A phenylalanine on a loop, in the company of leucines and isoleucines, gives a distinctly greasy character to one surface of a bacterial SMP-30/Gluconolactonase/LRE-like region domain-containing protein. That protein was the target for a series of variants of a 63-residue, three-helix minibinder. All structures and changes in binding described here were computed, not measured.

The target: MQMARRRSRSGQRAIVTVLSTTAVSSIRHPLPPQRADRTMNIDLELVASGYGLVEGPRTDADGALWFSDIPGGTVSRVDPDGHIEVAVTDRTYIGGLAPHADGGLIMSGPSVAHWKDGHFRVLLEREGSPHYNDLHPDAQGRIYVGVVLGEIKHVREHPDPMGEAYRIELDGSITRLYGDVGISNGFGLSPDGRTLYHVDSSSCGIWVHDIDTAGNLSGRRHIGAQTFSEGIPDGLCVDTQGNLWVAHFLGGRVAILDPQGELLDELTIPARLVTSCAFGGPDWGDLYVVSADNTDDKSLGGCVWRCRPGATGLPTPLARV

The starting binder: MEPQLKRLGDVLYELLQRRNSGDPEAALTDDQDAYVDMMIRMMLVGVRHGIMTADEFNEMISG

Backbone model:
Amino acid sequence: MQMARRRSRSGQRAIVTVLSTTAVSSIRHPLPPQRADRTMNIDLELVASGYGLVEGPRTDADGALWFSDIPGGTVSRVDPDGHIEVAVTDRTYIGGLAPHADGGLIMSGPSVAHWKDGHFRVLLEREGSPHYNDLHPDAQGRIYVGVVLGEIKHVREHPDPMGEAYRIELDGSITRLYGDVGISNGFGLSPDGRTLYHVDSSSCGIWVHDIDTAGNLSGRRHIGAQTFSEGIPDGLCVDTQGNLWVAHFLGGRVAILDPQGELLDELTIPARLVTSCAFGGPDWGDLYVVSADNTDDKSLGGCVWRCRPGATGLPTPLARV
Amino acid sequence: MEPQLKRLGDVLYELLQRRNSGDPEAALTDDQDAYVDMMIRMMLVGVRHGIMTADEFNEMISG
């Protein structure tokens, strides 16, 4: 009987209704999504549960899995025996993690920083209330990372993408790669390191760039949009065949796309809000899938699952920045 | 620890009520503010692309 609904803030309900109606009225009718002719039938093992929204899954050289809980402000480590330890507390919305060659992790959030032994060394920061989100190291140890900008209360006034993508170079300098990114999420690199994939959740697709031998990006194009009408792309990882494994927020699945963005297969997850995935295990044949607190079993909260999907992931490089 | 976060909509609704109240004792932490902002942005993308209806979104954040 809650009723009554509490109108403690009249502006909130009016804002939400107006924003939702305006956003819906401007969408043209998309073509129906392509769906895979089959869904993978894979057993999922529950590794961890009870979180608000899990992000940034990443395995380390010892075979442990690291992951963040965004609303909890934590980073946890699950060792190969299944023991869980909270390693970081009180850090704002860590959307991405990467292991570092000198130990510790690169972590996103209000900045991009190297955490080691309880200490943070800031590598990238800016004014304007940035939300550095997912990130990925390349084979040389540089970091690709994106930022989400802008406050939600101005979403009607700033409907277009305001985010940017950067590379943190080994000498500590920052290369601005491109703008016009809405909600920056997963990054991945092709097996040969010559193609960069970058999920933009607000465009419901993946930005793709070619990378030349000097590290310059070109050929920006958008793929995958036709596969995301039932969910929003979020985290991404890449297998040894160059296929993209893309978590679907609101979609309850991980989609497997070829390098051109055509749907090959999908893995159904018992949660609607699937946020990311990452390969791991000693043979890189384990897939970890993570979610927010919207599971079919309401007692679980946000979860970490593991499976063996029959694909081998690209080993995650160590950051060296 | 024991935060049984139940459903995203209930958590989001509570945090929105605290943020909009103006009460310093109910103020959100930076983590909570960032979480609310990101979740609303993701859900509005879902509404814009027809993945989530406007009524469904309003219901999630109304408690």

At the outset, the binder's second helix made most of the contacts, with M39 and M42 both resting against that phenylalanine, the target's F249.

Once R48P was made, the predicted interaction with the target was severely undermined. In helix 2, R48 had hydrogen-bonded to the backbone of the target's S202. Proline cannot make that bond and tends to break helices, so the damage may have extended to the fold. The variant could not be placed reliably on the target, which leaves that explanation tentative, and it was dropped.

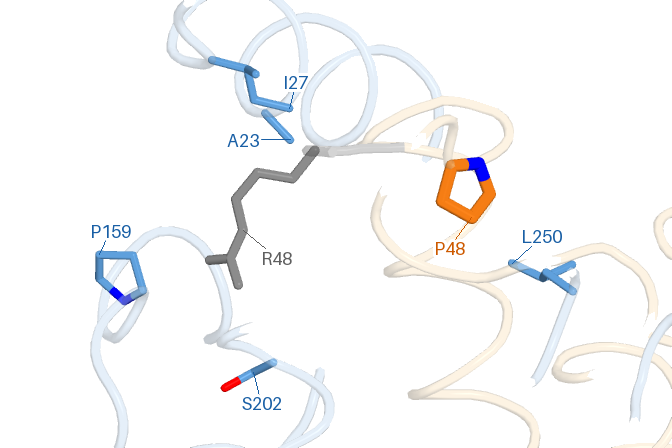
R48P laid onto the earlier pose, with the old side chain gray, the new one orange, and target residues including P159, S202 and L250 blue. Here and below, any dashes link polar atoms that lie close in one sampled model; the description keeps to bonds found in a majority of the models.

Modelled binding after D37T+V45I deteriorated. Both helix 2 positions kept their target partners, I152 for residue 37 and S202 and I232 for residue 45, but the binder shifted and its R48 lost the bond to the target's S202. Extra bulk at 45 could have been responsible, though neither swap was tried alone. The starting design stayed in place.

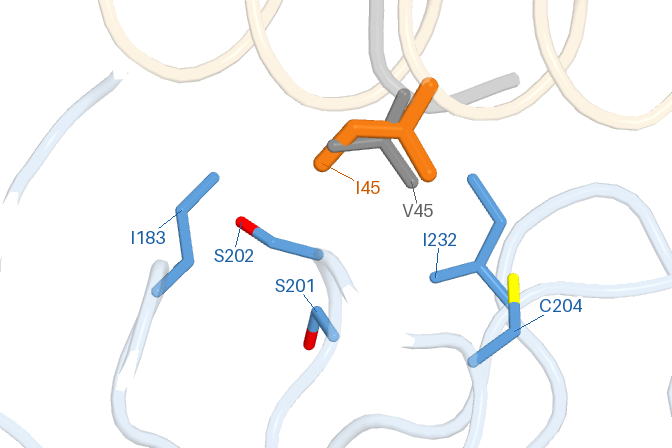
V45I among the target's I183, S201, S202, C204 and I232.

Carrying D31S+M43F, the binder was expected to attach more firmly. In helix 2, residue 31 gave up a hydrogen bond to the target's T92 and settled against its P71. The binder's M43 had lacked a consistent partner, whereas F43 lay against the target's F249, L250 and L273. An aromatic ring filling that hydrophobic patch is an appealing explanation, but the swaps came together and share the credit. This became the best design so far.

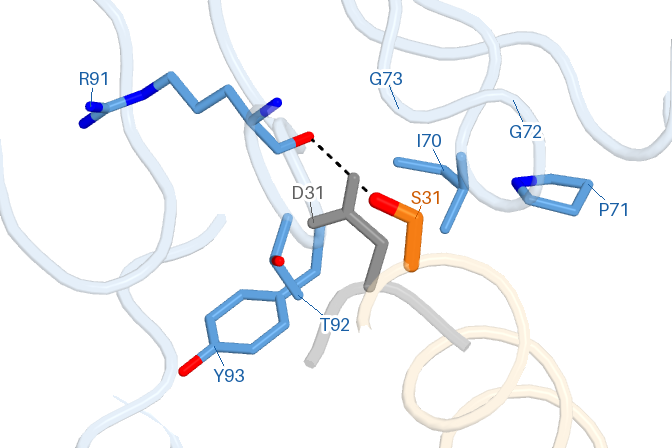
D31S near the target's I70, P71, R91, T92 and Y93.

For L5Y, the computed effect on binding was unfavorable. In helix 1, leucine had only grazed the target's K298, and tyrosine only grazed its N294. The binder moved, however, and its M38 lost contact with the target's I70. Accommodating the larger ring may have disturbed packing elsewhere, and leucine was retained.

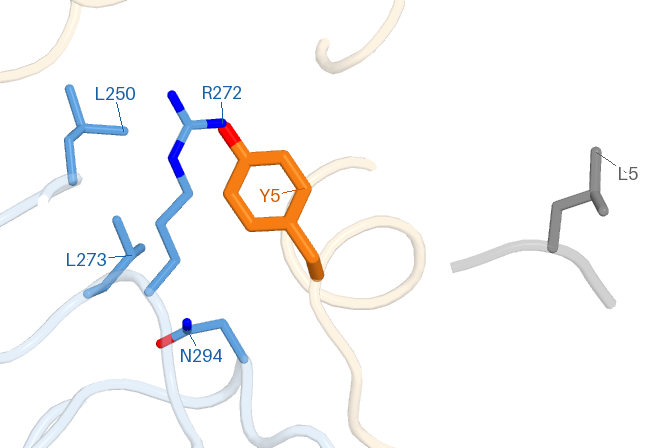
L5Y, with the old binder laid onto the new pose, beside the target's L250, R272, L273 and N294.

With K6R in place, the predicted interaction was about that of the best design so far. Neither side chain at this helix 1 position engaged the target consistently, and both are positively charged, so there was probably little to gain or lose. The swap was not kept.

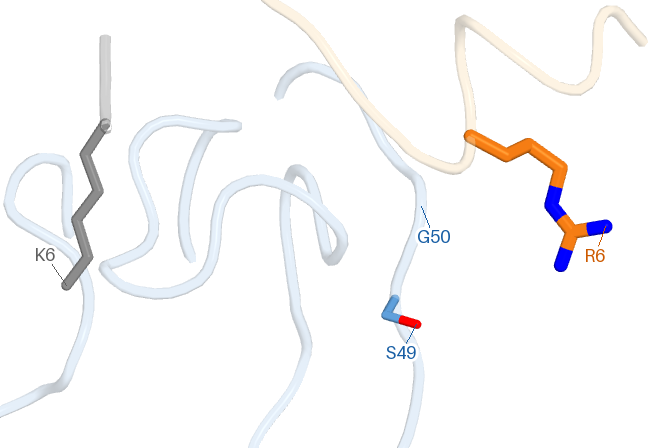
K6R, with the old binder laid onto the new pose, and the target's S49 and G50.

After L8P, modelled binding remained comparable. Leucine in helix 1 had touched the target's R272, L273 and N294, while proline merely brushed its K298. The contacts do not explain why losing that packing, and putting proline in a helix, cost so little. Leucine stayed.

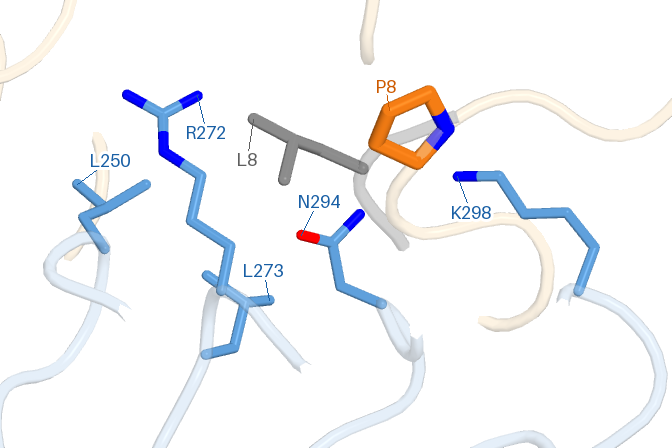
L8P alongside the target's L250, R272, L273, N294 and K298.

The variant carrying D10R+F57P was predicted to hold on about as firmly as the best design so far. In helix 1, the backbone of D10 had hydrogen-bonded to the target's D293, whereas R10 found no lasting partner. Residue 57 in helix 3 had none before or after. The binder's M39 also left the target's L53. These losses appeared tolerable, but neither swap was carried forward.

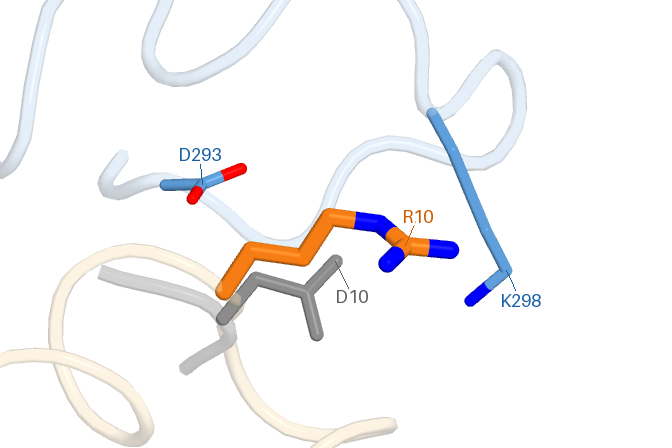
D10R with the target's D293 and K298.

The computed effect of M42V on binding was essentially nil. Methionine had reached from helix 2 to the target's I183, S201, I232 and F249, and the shorter valine kept only F249. As the binder shifted, its E2 formed a salt bridge with the target's R272 and its Q4 met the target's N294, perhaps offsetting the loss. Methionine was retained.

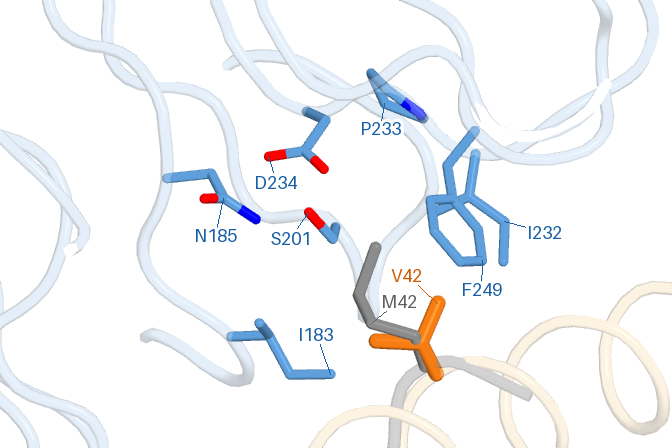
M42V amid target residues including I183, S201, I232 and F249.

Once I61V was made, the modelled interaction was preserved. Isoleucine in helix 3 had only skimmed the target's V18, so losing that contact by trimming one carbon presumably mattered little. The swap was set aside.

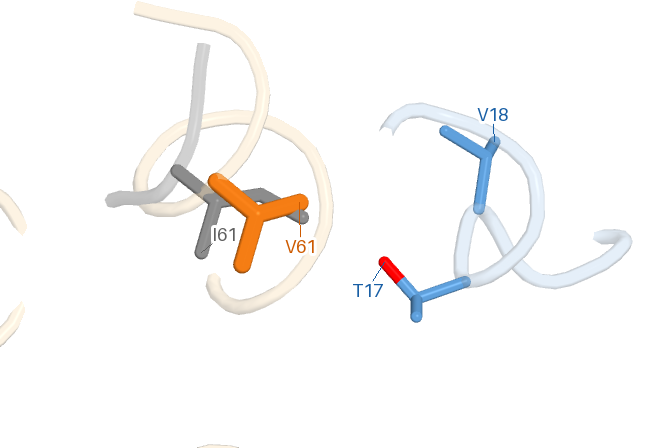
I61V near the target's T17 and V18.

Predicted binding after E2D improved. In the binder's opening loop, glutamate had no regular partner, but aspartate formed a salt bridge with the target's R272. The binder's Q4 and R7 gained hydrogen bonds to the backbones of the target's N294 and T295, respectively. Its M39 moved from the target's L53 to L273, and its V11 left the target's D293. Since the charge was unchanged, the shorter side chain probably suited a pose in which the salt bridge and both hydrogen bonds could coexist. E2D joined D31S+M43F in the best design so far.

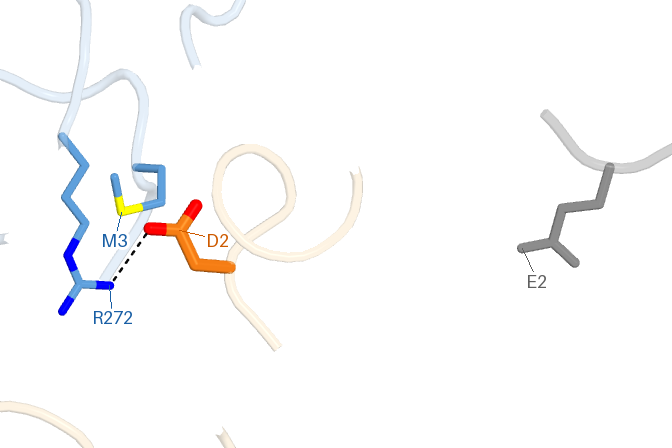
E2D, with the old binder laid onto the new pose, and the target's M3 and R272.

Carrying R41V, the binder was expected to attach with similar firmness. Arginine in helix 2 had leaned on the target's V148 and hydrogen-bonded to its G150 backbone. Valine instead met the target's I152, V155 and I183, while the binder's Q4 lost its hydrogen bond. New hydrophobic packing may have balanced the losses, and arginine stayed.

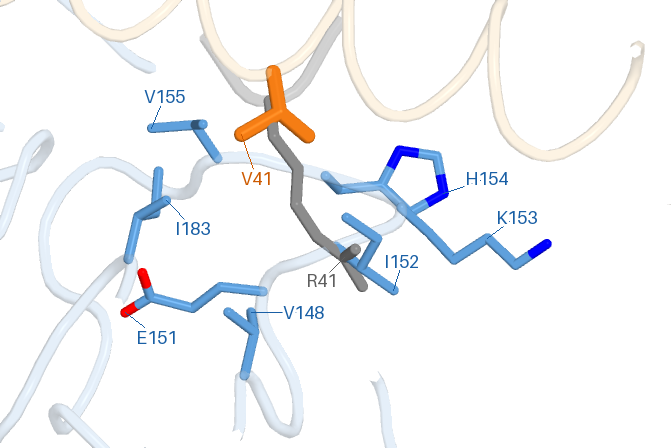
R41V beside target residues including V148, I152, V155 and I183.

N20E had a neutral effect on computed binding. By this stage, residue 20 in helix 1 made no sustained contact with the target, and glutamate made none either. The added charge apparently had nothing to act on, and it was not kept.

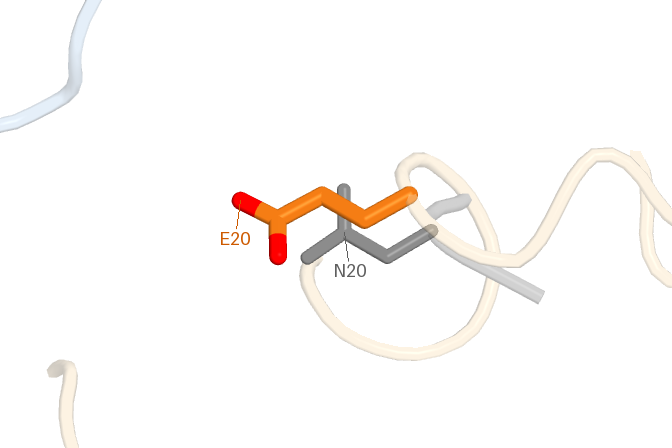
N20E, with no target residue close enough to be drawn.

With M42Q+I51M made, the predicted interaction held about level. The more polar glutamine at 42 kept only the target's F249. In the loop after helix 2, residue 51 exchanged the target's E230 and L250 for I232 while staying against G231. Methionine may thus have covered some of the surface that residue 42 vacated. Neither swap was adopted.

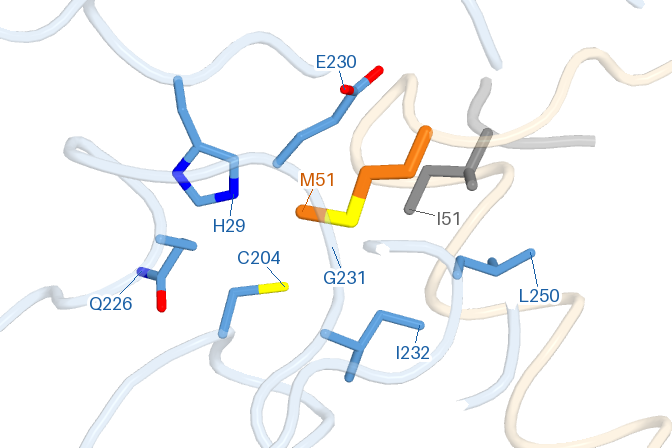
I51M near target residues including E230, G231, I232 and L250.

Modelled binding after S31A remained comparable. Alanine sat against the target's P71 just as serine had, and the binder's Y35 picked up the target's I70. This suggests that the hydroxyl contributed little at this spot in helix 2, though serine was retained.

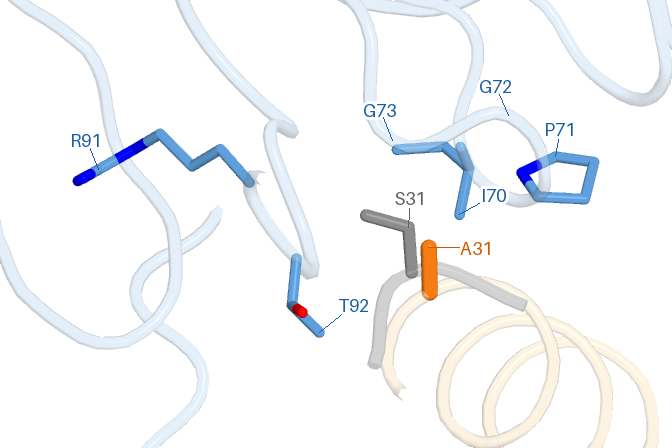
S31A beside target residues including I70, P71 and T92.

With R41M, the binder was predicted to attach about equally firmly. Methionine lost the hydrogen bond to the target's G150 but kept its V148 and added its V155 and I183. The binder's Q4 switched its hydrogen bond from the target's N294 backbone to that of R272. As with valine, nonpolar packing seemed an adequate substitute for arginine's bond, and the swap was not carried forward.

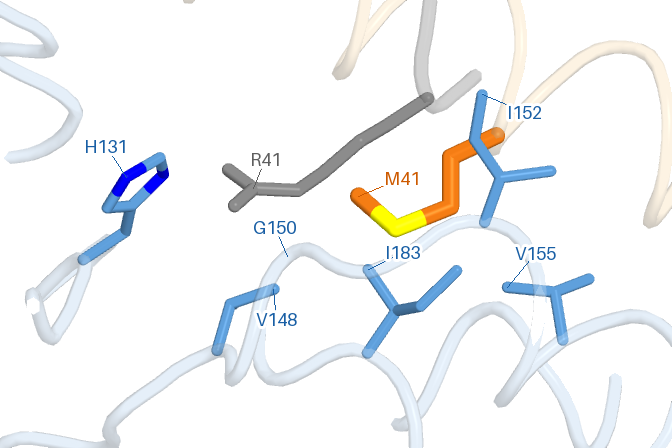
R41M among target residues including V148, G150, V155 and I183.

The best design overall carried E2D+D31S+M43F. Its predicted binding was far better than the starting binder's, and its interface was modelled with confidence.

Its sequence: MDPQLKRLGDVLYELLQRRNSGDPEAALTDSQDAYVDMMIRMFLVGVRHGIMTADEFNEMISG

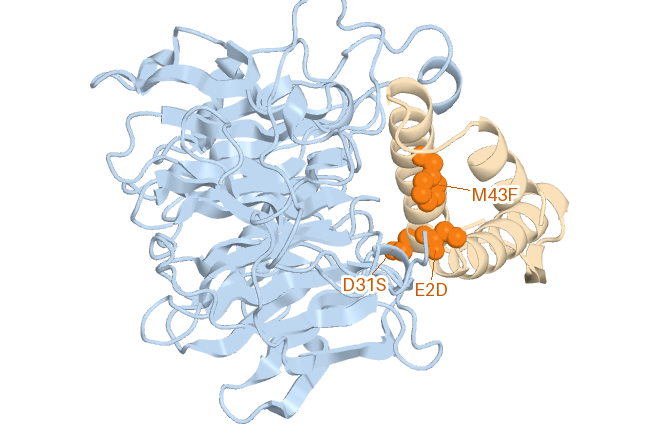
The whole final complex, with the target pale blue, the binder pale orange, and the side chains changed by E2D+D31S+M43F as orange spheres.

For this target, the predictions favored a hydrophobic face on helix 2. The binder's M39, M42 and an aromatic F43 gathered around the target's F249, while the binder's Y35, M38, V45, I51 and M52 extended the nonpolar contact on either side. A small residue at binder position 31, serine or alanine, suited the target's P71. At the polar edge, the predictions favored a short acidic side chain at binder position 2 facing the target's R272, accompanied by hydrogen bonds from the binder's Q4 and R7 to the target backbone.

Binder position 41 accepted arginine, valine or methionine, and position 42 tolerated valine despite its central location. The swaps tried at 6, 20 and 61 made little difference. The changes the predictions argued against were tyrosine at 5, the D37T+V45I pair and, most strongly, proline at 48 in the helix that carried the interface.